The starting design was a 114-residue nanobody modeled against a glycosyltransferase from an unclassified Candidatus Omnitrophota organism, with all three CDRs resting on a patch of helix, strand and loop. All structures and effects on binding described here were computed, and none was tested experimentally.

Target sequence: MEATDNVLMIFLKYPEAGKVKTRLASSIGEKLAAFYYKGFVETVIKNTRSFNYTRQIIFTPRQKGKEISEWLGTNEKYFAQEGLCLGARQANAFKEAFKAGARKVVVIGTDNPLIDNDMINQAMQFLENNDLVIGPSVDGGYYLLGMKEFNEKIFEKIDWSTDKVFEQVLRNASDIGMSVGVLKESFDVDTLDDLTLLKEKYGYVI

Starting nanobody: QVQLVESGGGLVQAGGSLRLSCAASGSIFKDYRVGWYRQAPGKQRELVAAISSRGKATYADSVKGRFTLSRDNAKNTVYLQMNSLKPEDTAVYYCNVYSGSGYWGQGTQVTVSS

Folding the sequences together gives this model.
Amino acid sequence: MEATDNVLMIFLKYPEAGKVKTRLASSIGEKLAAFYYKGFVETVIKNTRSFNYTRQIIFTPRQKGKEISEWLGTNEKYFAQEGLCLGARQANAFKEAFKAGARKVVVIGTDNPLIDNDMINQAMQFLENNDLVIGPSVDGGYYLLGMKEFNEKIFEKIDWSTDKVFEQVLRNASDIGMSVGVLKESFDVDTLDDLTLLKEKYGYVI
Amino acid sequence: QVQLVESGGGLVQAGGSLRLSCAASGSIFKDYRVGWYRQAPGKQRELVAAISSRGKATYADSVKGRFTLSRDNAKNTVYLQMNSLKPEDTAVYYCNVYSGSGYWGQGTQVTVSS
Repeated sequence: MEATDNVLMIFLKYPEAGKVKTRLASSIGEKLAAFYYKGFVETVIKNTRSFNYTRQIIFTPRQKGKEISEWLGTNEKYFAQEGLCLGARQANAFKEAFKAGARKVVVIGTDNPLIDNDMINQAMQFLENNDLVIGPSVDGGYYLLGMKEFNEKIFEKIDWSTDKVFEQVLRNASDIGMSVGVLKESFDVDTLDDLTLLKEKYGYVI
Repeated sequence: QVQLVESGGGLVQAGGSLRLSCAASGSIFKDYRVGWYRQAPGKQRELVAAISSRGKATYADSVKGRFTLSRDNAKNTVYLQMNSLKPEDTAVYYCNVYSGSGYWGQGTQVTVSS
């Protein structure tokens, strides 16, 4: 079987102490926070392996591409994030995937190690009958965004890194007449409280 | 399918209070974000407040400090406490459960007289 036209894009950062999970680091130190983030990335990669979609690793910073491919292996497709803000980086990644012939494209981050293949498949299913699919985060952002046709207006006028992001994406979709499928709410692990919840309620272990 | 019923609207004088309820039939309520919207005549529907599945609420700037959103997952119900009401709060208020294509109630009218 050849790879499908469905694409999962996984956004990640090179797990360098002091440059990832800085809120968590303020509680547990930079080295341990980076260690946990590295584990989150590895968990997401392991749990989203499937024949139902192909994967793209969309990484930052650009100069760490060699280190990332040595870490995550030669079986993945690697692309540097391009753009001045998170929205531009995601929009560019979606645009390039559709130009390359993708039918359905879903993006996820790596701050939520609960993301798995079943969630990705559900997102792809929602795109059968919706123009957009979104997985909301407790913090007012999203952990997952997907579409079946690129439309840059989804990314316009968003206050990135605020608790308004999810609602602003929904407003944009409504303004341009796109239907939206909404997944179950989840959370990114940003603080010690989030990590504690992950371990105690969801049984997460590295 | 989920059915939503808003209640608690009515006529109130400026400075008064109302408590809106949104009750859901069905079991999906617990895992989903819920929003309260309002729509005044001739205006677009706007988000007033939203609450996460874990009870973390956010508010539009126009209502922050006056409105309080809470949820009771055992009763599949969300409550919007509206204090210090102003005439500009007059609108039909809608509850939305962010699940699938969205579930909306029929709306409840809030009218604030000066």

Numbering runs sequentially along each chain, not by an antibody scheme. In CDR1, D31 formed a salt bridge with target K184 and a backbone hydrogen bond with E185, while Y32 lay against target L183 and K184. Binder R33 leaned on target F166 and paired with E167 and E185. In CDR2, S52 sat against target V138, S53 hydrogen-bonded to target E185, R54 stretched across target V138, F187 and L197, and T58 met target D163. Framework L47 touched target E167. In CDR3, Y98 covered target F166, L170 and V182, and G100 made a backbone hydrogen bond with that valine.

## Variant 1: S52Y

For the S52Y variant, predicted affinity fell sharply relative to the starting design. The small CDR2 serine had fitted against target V138, whereas with tyrosine the nanobody could not be placed reliably. The site probably had too little room for a ring.

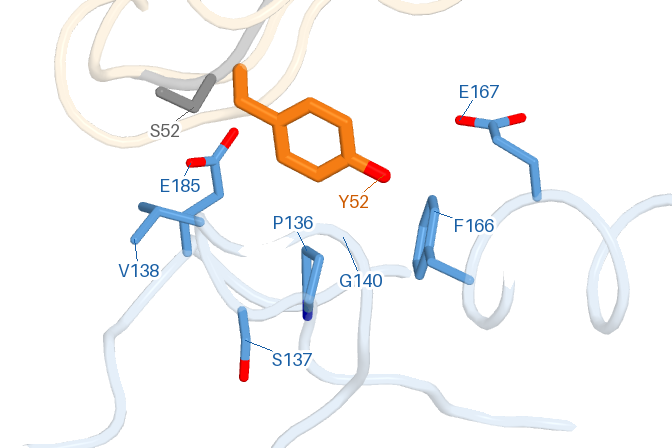
S52Y, with the old side chain in gray, the new one in orange and target residues, including V138, F166 and E185, in blue. Here and below, any dashes link polar atoms that lie close in one sampled model; the text follows the consensus of the predictions, so the two can differ.

## Variant 2: D31A/R33Q/S52G/R54P

Next came D31A/R33Q/S52G/R54P, which badly hurt predicted binding. No dependable pose emerged. The mutations removed the charges that had paired with target K184, E167 and E185, along with the CDR2 side chains lying on target V138, so the loss could not be assigned to any one of them.

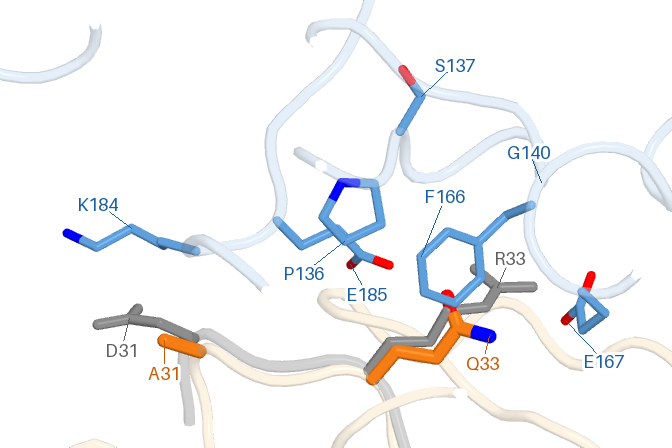
R33Q and D31A, with the variant laid onto the earlier pose, near target F166, E167, K184 and E185.

## Variant 3: S52R

Consider S52R, which made modeled binding much worse. The serine's contact with target V138 gave way to an uncertain pose. Arginine might have seemed suited to the acidic target residues nearby, but its bulk probably outweighed its charge.

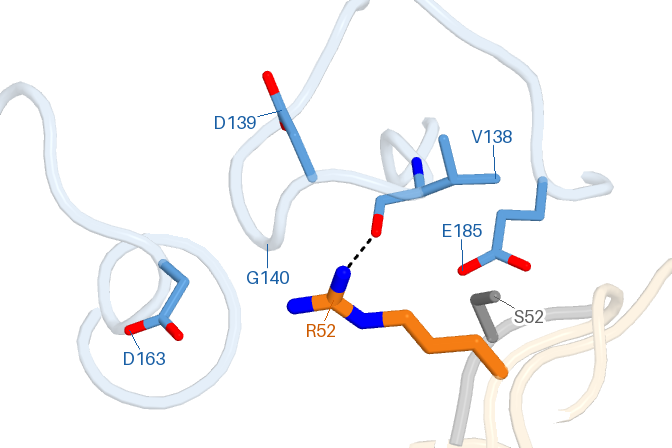
S52R beside target V138, D139, D163 and E185.

## Variant 4: G100A

The predicted consequence of G100A for complex formation was a loss. Alanine kept the CDR3 backbone hydrogen bond to target V182 and added a contact with target F126. The contacts did not explain the decline, but evidently reaching F126 was not sufficient.

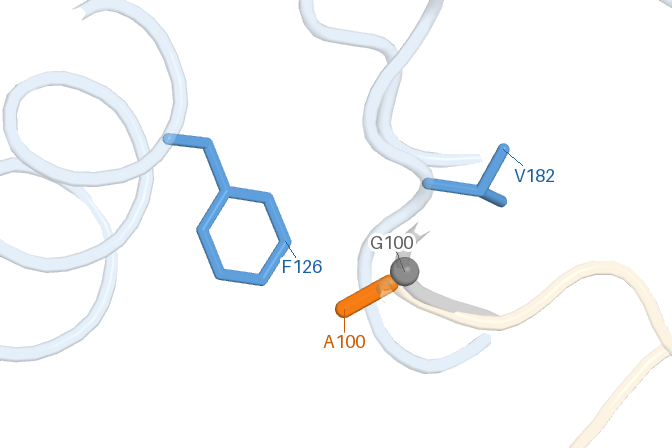
G100A with target F126 and V182.

## Variant 5: R54N

The short version for R54N was no predicted change, so arginine stayed. Asparagine still touched target V138 but no longer reached F187 or L197, suggesting that those outer CDR2 contacts contributed little.

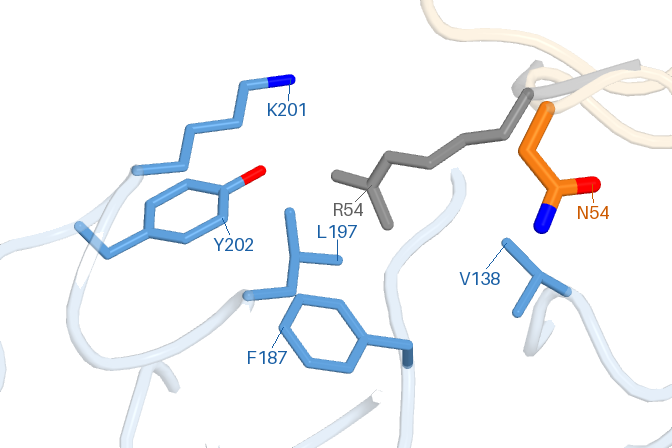
R54N among target residues including V138, F187 and L197.

## Variant 6: S99N

With S99N, the modeled interaction was undermined. Like serine, asparagine at this CDR3 position only grazed target V182. Elsewhere, binder R33 lost its salt bridge to target E185 and binder T58 came away from target D163, hinting at a shift in seating with no local gain to offset it.

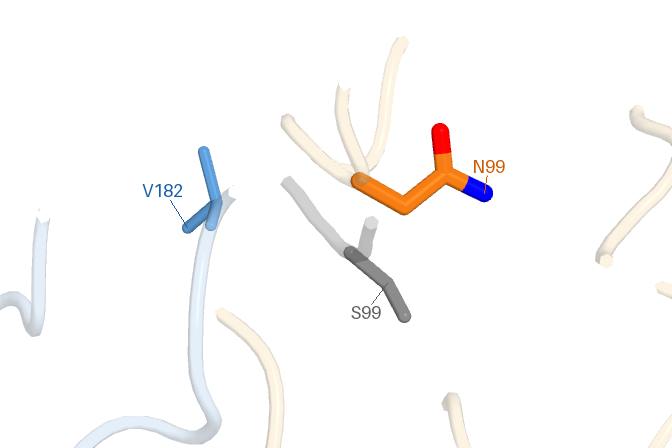
S99N next to target V182.

## Variant 7: S99Y

For the S99Y variant, predicted affinity rose relative to the starting design. Where serine had only brushed target V182, tyrosine lay against L183 and hydrogen-bonded to Q122, although binder D31 lost its backbone bond to target E185. A ring with a polar tip apparently supplied the reach and nonpolar surface that serine and asparagine lacked. This variant became the current lead.

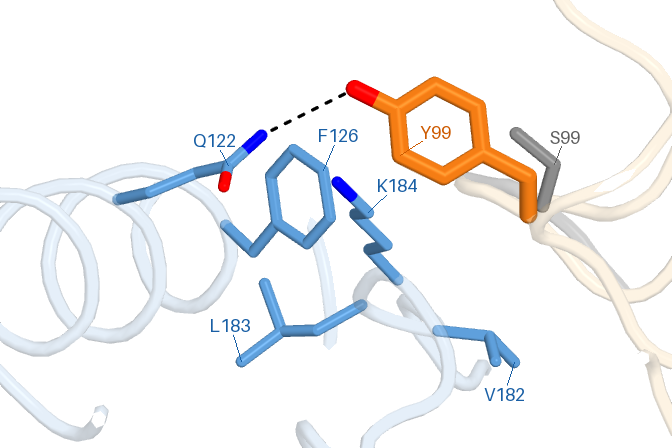
S99Y with target Q122, F126, V182, L183 and K184.

## Variant 8: T58M

Then came T58M, which greatly helped predicted binding. Threonine had touched only target D163, while methionine extended from CDR2 along D163, K164 and E167. Its long, flexible side chain probably suited the aliphatic stems of these charged residues.

The interface also broadened: framework Y37 gained a hydrogen bond to target E167, framework D61 a salt bridge with target K164, and CDR2 K56 a contact with target V138. The current lead now carried T58M/S99Y.

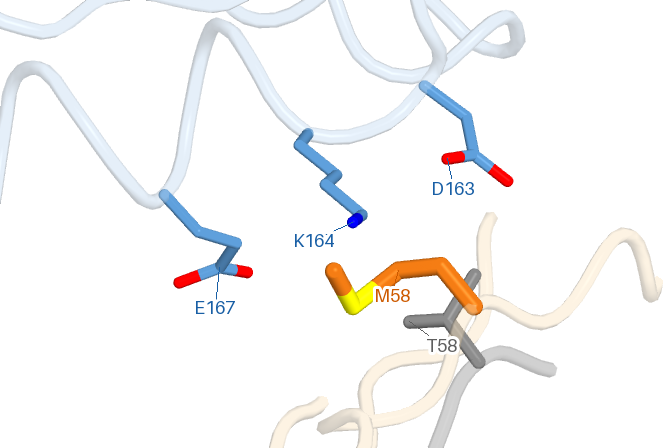
T58M alongside target D163, K164 and E167.

## Variant 9: G102M

Consider G102M, which worsened modeled binding relative to the current lead. The CDR3 glycine had made no stable contact, and methionine merely skimmed target L170, V180 and V182, while binder K56 lost touch with target V138. In this loop the added side chain seemed to find no firm seat, and the variant was set aside.

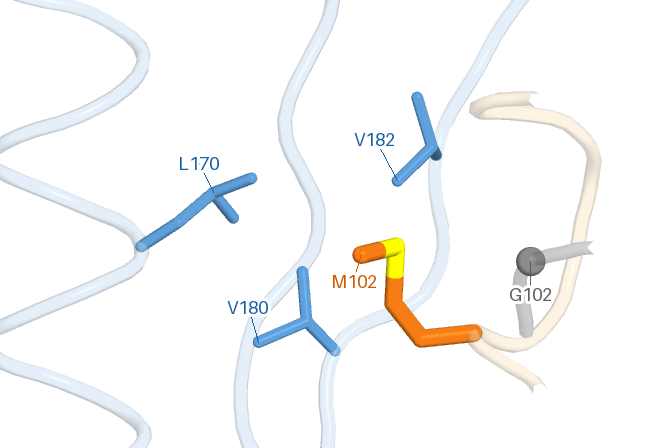
G102M near target L170, V180 and V182.

## Variant 10: R33A

For R33A, the computed consequence was a large loss of binding. Arginine had rested on target F166 and bridged to E167 and E185, and with alanine no trustworthy pose remained. A long, positively charged side chain can serve an aromatic ring and neighboring carboxylates at once, which likely made this CDR1 residue an anchor.

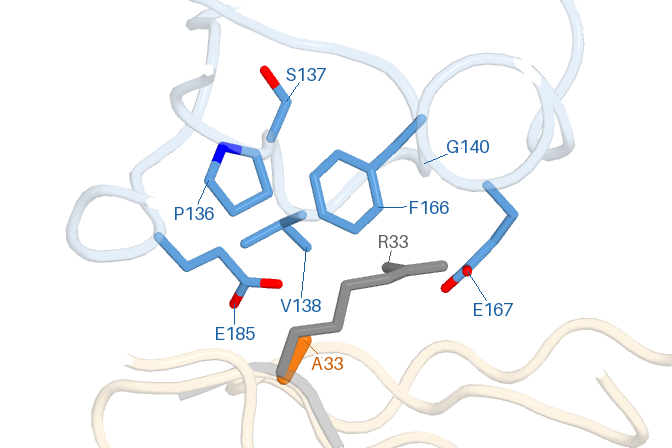
R33A, with the variant laid onto the earlier pose, near target F166, E167 and E185.

## Variant 11: S52Y

The short version for S52Y, this time on the T58M/S99Y lead, was much weaker predicted binding. Tyrosine spread beyond target V138 to S137, G140 and E185, and binder R33 gained contact with target E167. However, the salt bridges from binder D31 to target K184 and from binder R33 to target E185 disappeared, as did binder K56's contact with V138. The ring appeared to make room for itself at the expense of more valuable interactions.

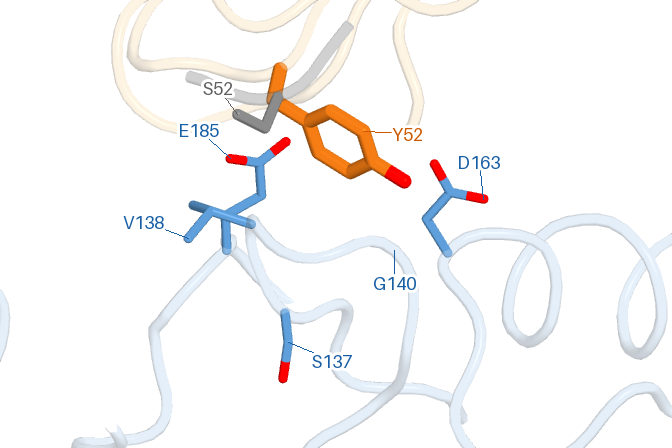
S52Y with target S137, V138, G140, D163 and E185.

## Variant 12: S53T/G100P/S101R/G102M

With S53T/G100P/S101R/G102M, the predicted interaction was reinforced. In CDR2, T53 kept serine's hydrogen bonds to target E185 and also nestled against it. In CDR3, P100 preserved the backbone bond to target V182 and reached F126, R101 stayed at the fringe of target V180 as serine had, and M102 settled onto target L170.

Binder Y98 picked up contact with target V182, and Y99 with target K184. Meanwhile binder D31 and Y32 let go of K184, salt bridge included. All four mutations entered the current lead, though this comparison could not divide the credit among them.

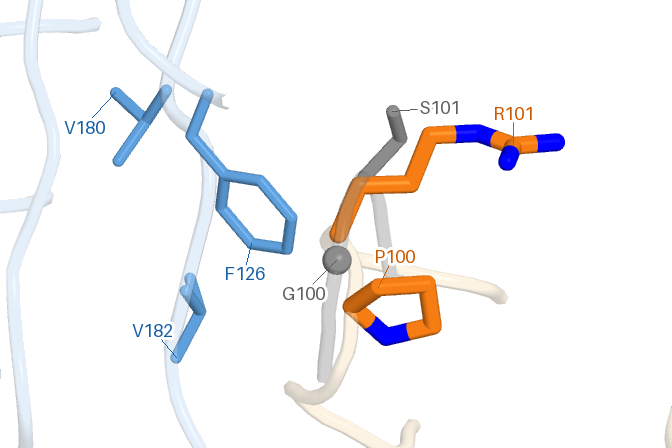
G100P and S101R beside target F126, V180 and V182.

## Variant 13: P100G

For the P100G reversion, predicted affinity fell steeply relative to the current lead. Glycine retained the backbone bond to target V182 but lost F126, isolating proline as important in this loop. Since alanine had also reached F126 and fared worse than glycine in the starting design, proline's value probably involved stiffening the backbone, or depended on its new neighbors.

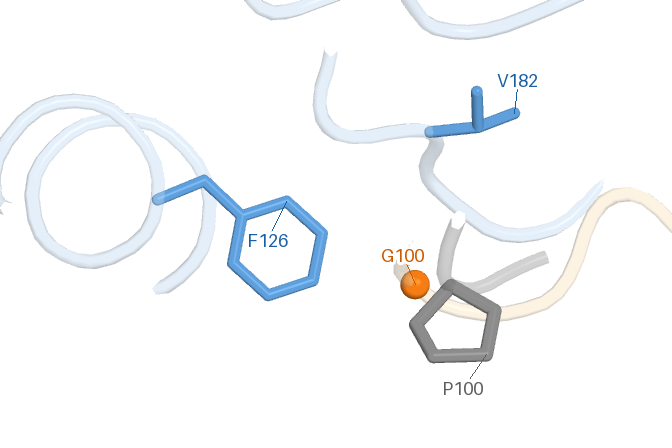
P100G with target F126 and V182.

## Variant 14: K56L

Next was K56L, which made no real difference to predicted binding and was not kept. Leucine leaned on target V138 just as lysine had. The positive charge at this CDR2 position therefore seemed dispensable, despite the nearby target D139.

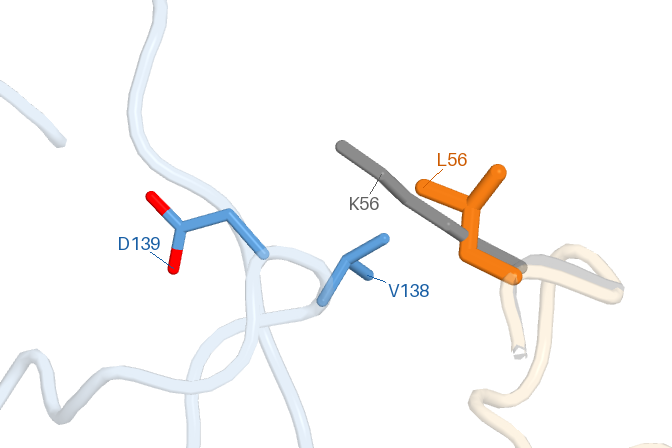
K56L near target V138 and D139.

## Variant 15: R101F

Consider R101F, which weakened modeled binding. Arginine had made only glancing contact with target V180, and phenylalanine found no steady partner. Binder P100 also slipped off target F126, so position 101 may have acted indirectly, through the way CDR3 was held. Arginine was retained.

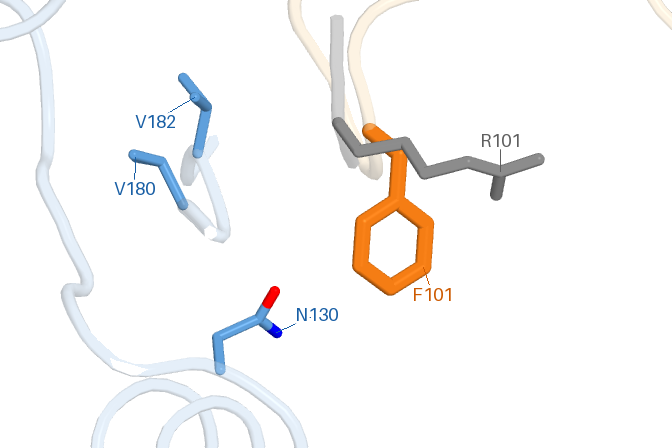
R101F with target N130, V180 and V182.

## Variant 16: K56M

For K56M, the predicted consequence for complex formation was essentially no difference, and the current lead stood. Methionine preserved lysine's contact with target V138, as leucine had, suggesting that an aliphatic stretch was enough here.

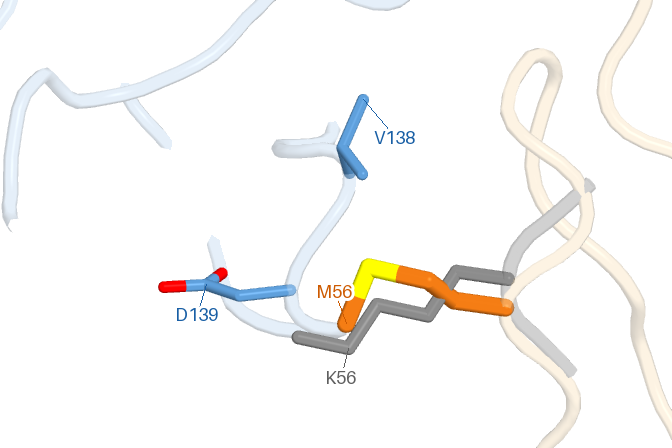
K56M beside target V138 and D139.

## The final design and what the target favored

The best design was variant 12, carrying S53T/T58M/S99Y/G100P/S101R/G102M. It had a confidently modeled interface and was predicted to bind far better than the starting nanobody.

Final nanobody: QVQLVESGGGLVQAGGSLRLSCAASGSIFKDYRVGWYRQAPGKQRELVAAISTRGKAMYADSVKGRFTLSRDNAKNTVYLQMNSLKPEDTAVYYCNVYYPRMYWGQGTQVTVSS

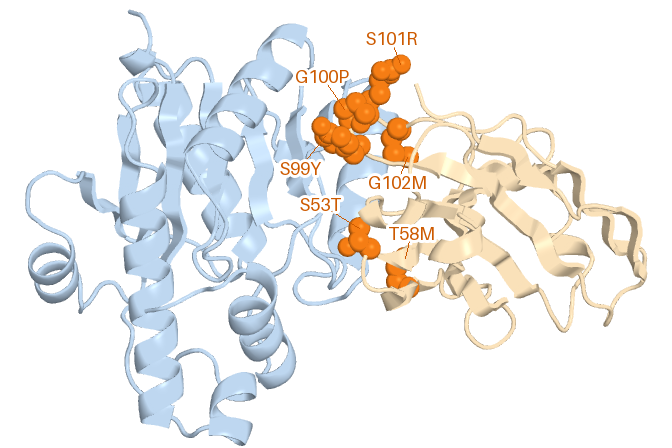
The whole final complex, with the target in pale blue, the binder in pale orange and side chains that differ from the start as orange spheres.

In CDR1 and CDR2, the predictions favored arginine at binder position 33, against target F166 and paired with E185, and a small serine at 52 beside target V138. Either serine or threonine at 53 supplied hydrogen bonds to target E185. At 58 they favored a long, flexible methionine along target D163, K164 and E167, accompanied by polar contacts from framework Y37 and D61.

In CDR3, they favored tyrosine at 99 against target L183 and K184, and proline at 100 against target F126, with its backbone bonded to V182. Binder Y98 covered the hydrophobic patch of target F166, L170 and V182 but was never varied. Binder positions 54 and 56 tolerated the substitutions tried.

The predictions disfavored bulk at binder position 52, truncation of R33, asparagine at 99 and phenylalanine at 101. At 100, alanine was unfavorable in the original loop and glycine in the remodeled one. Methionine at 102 was unfavorable alone and became part of a better design only when its neighbors changed with it.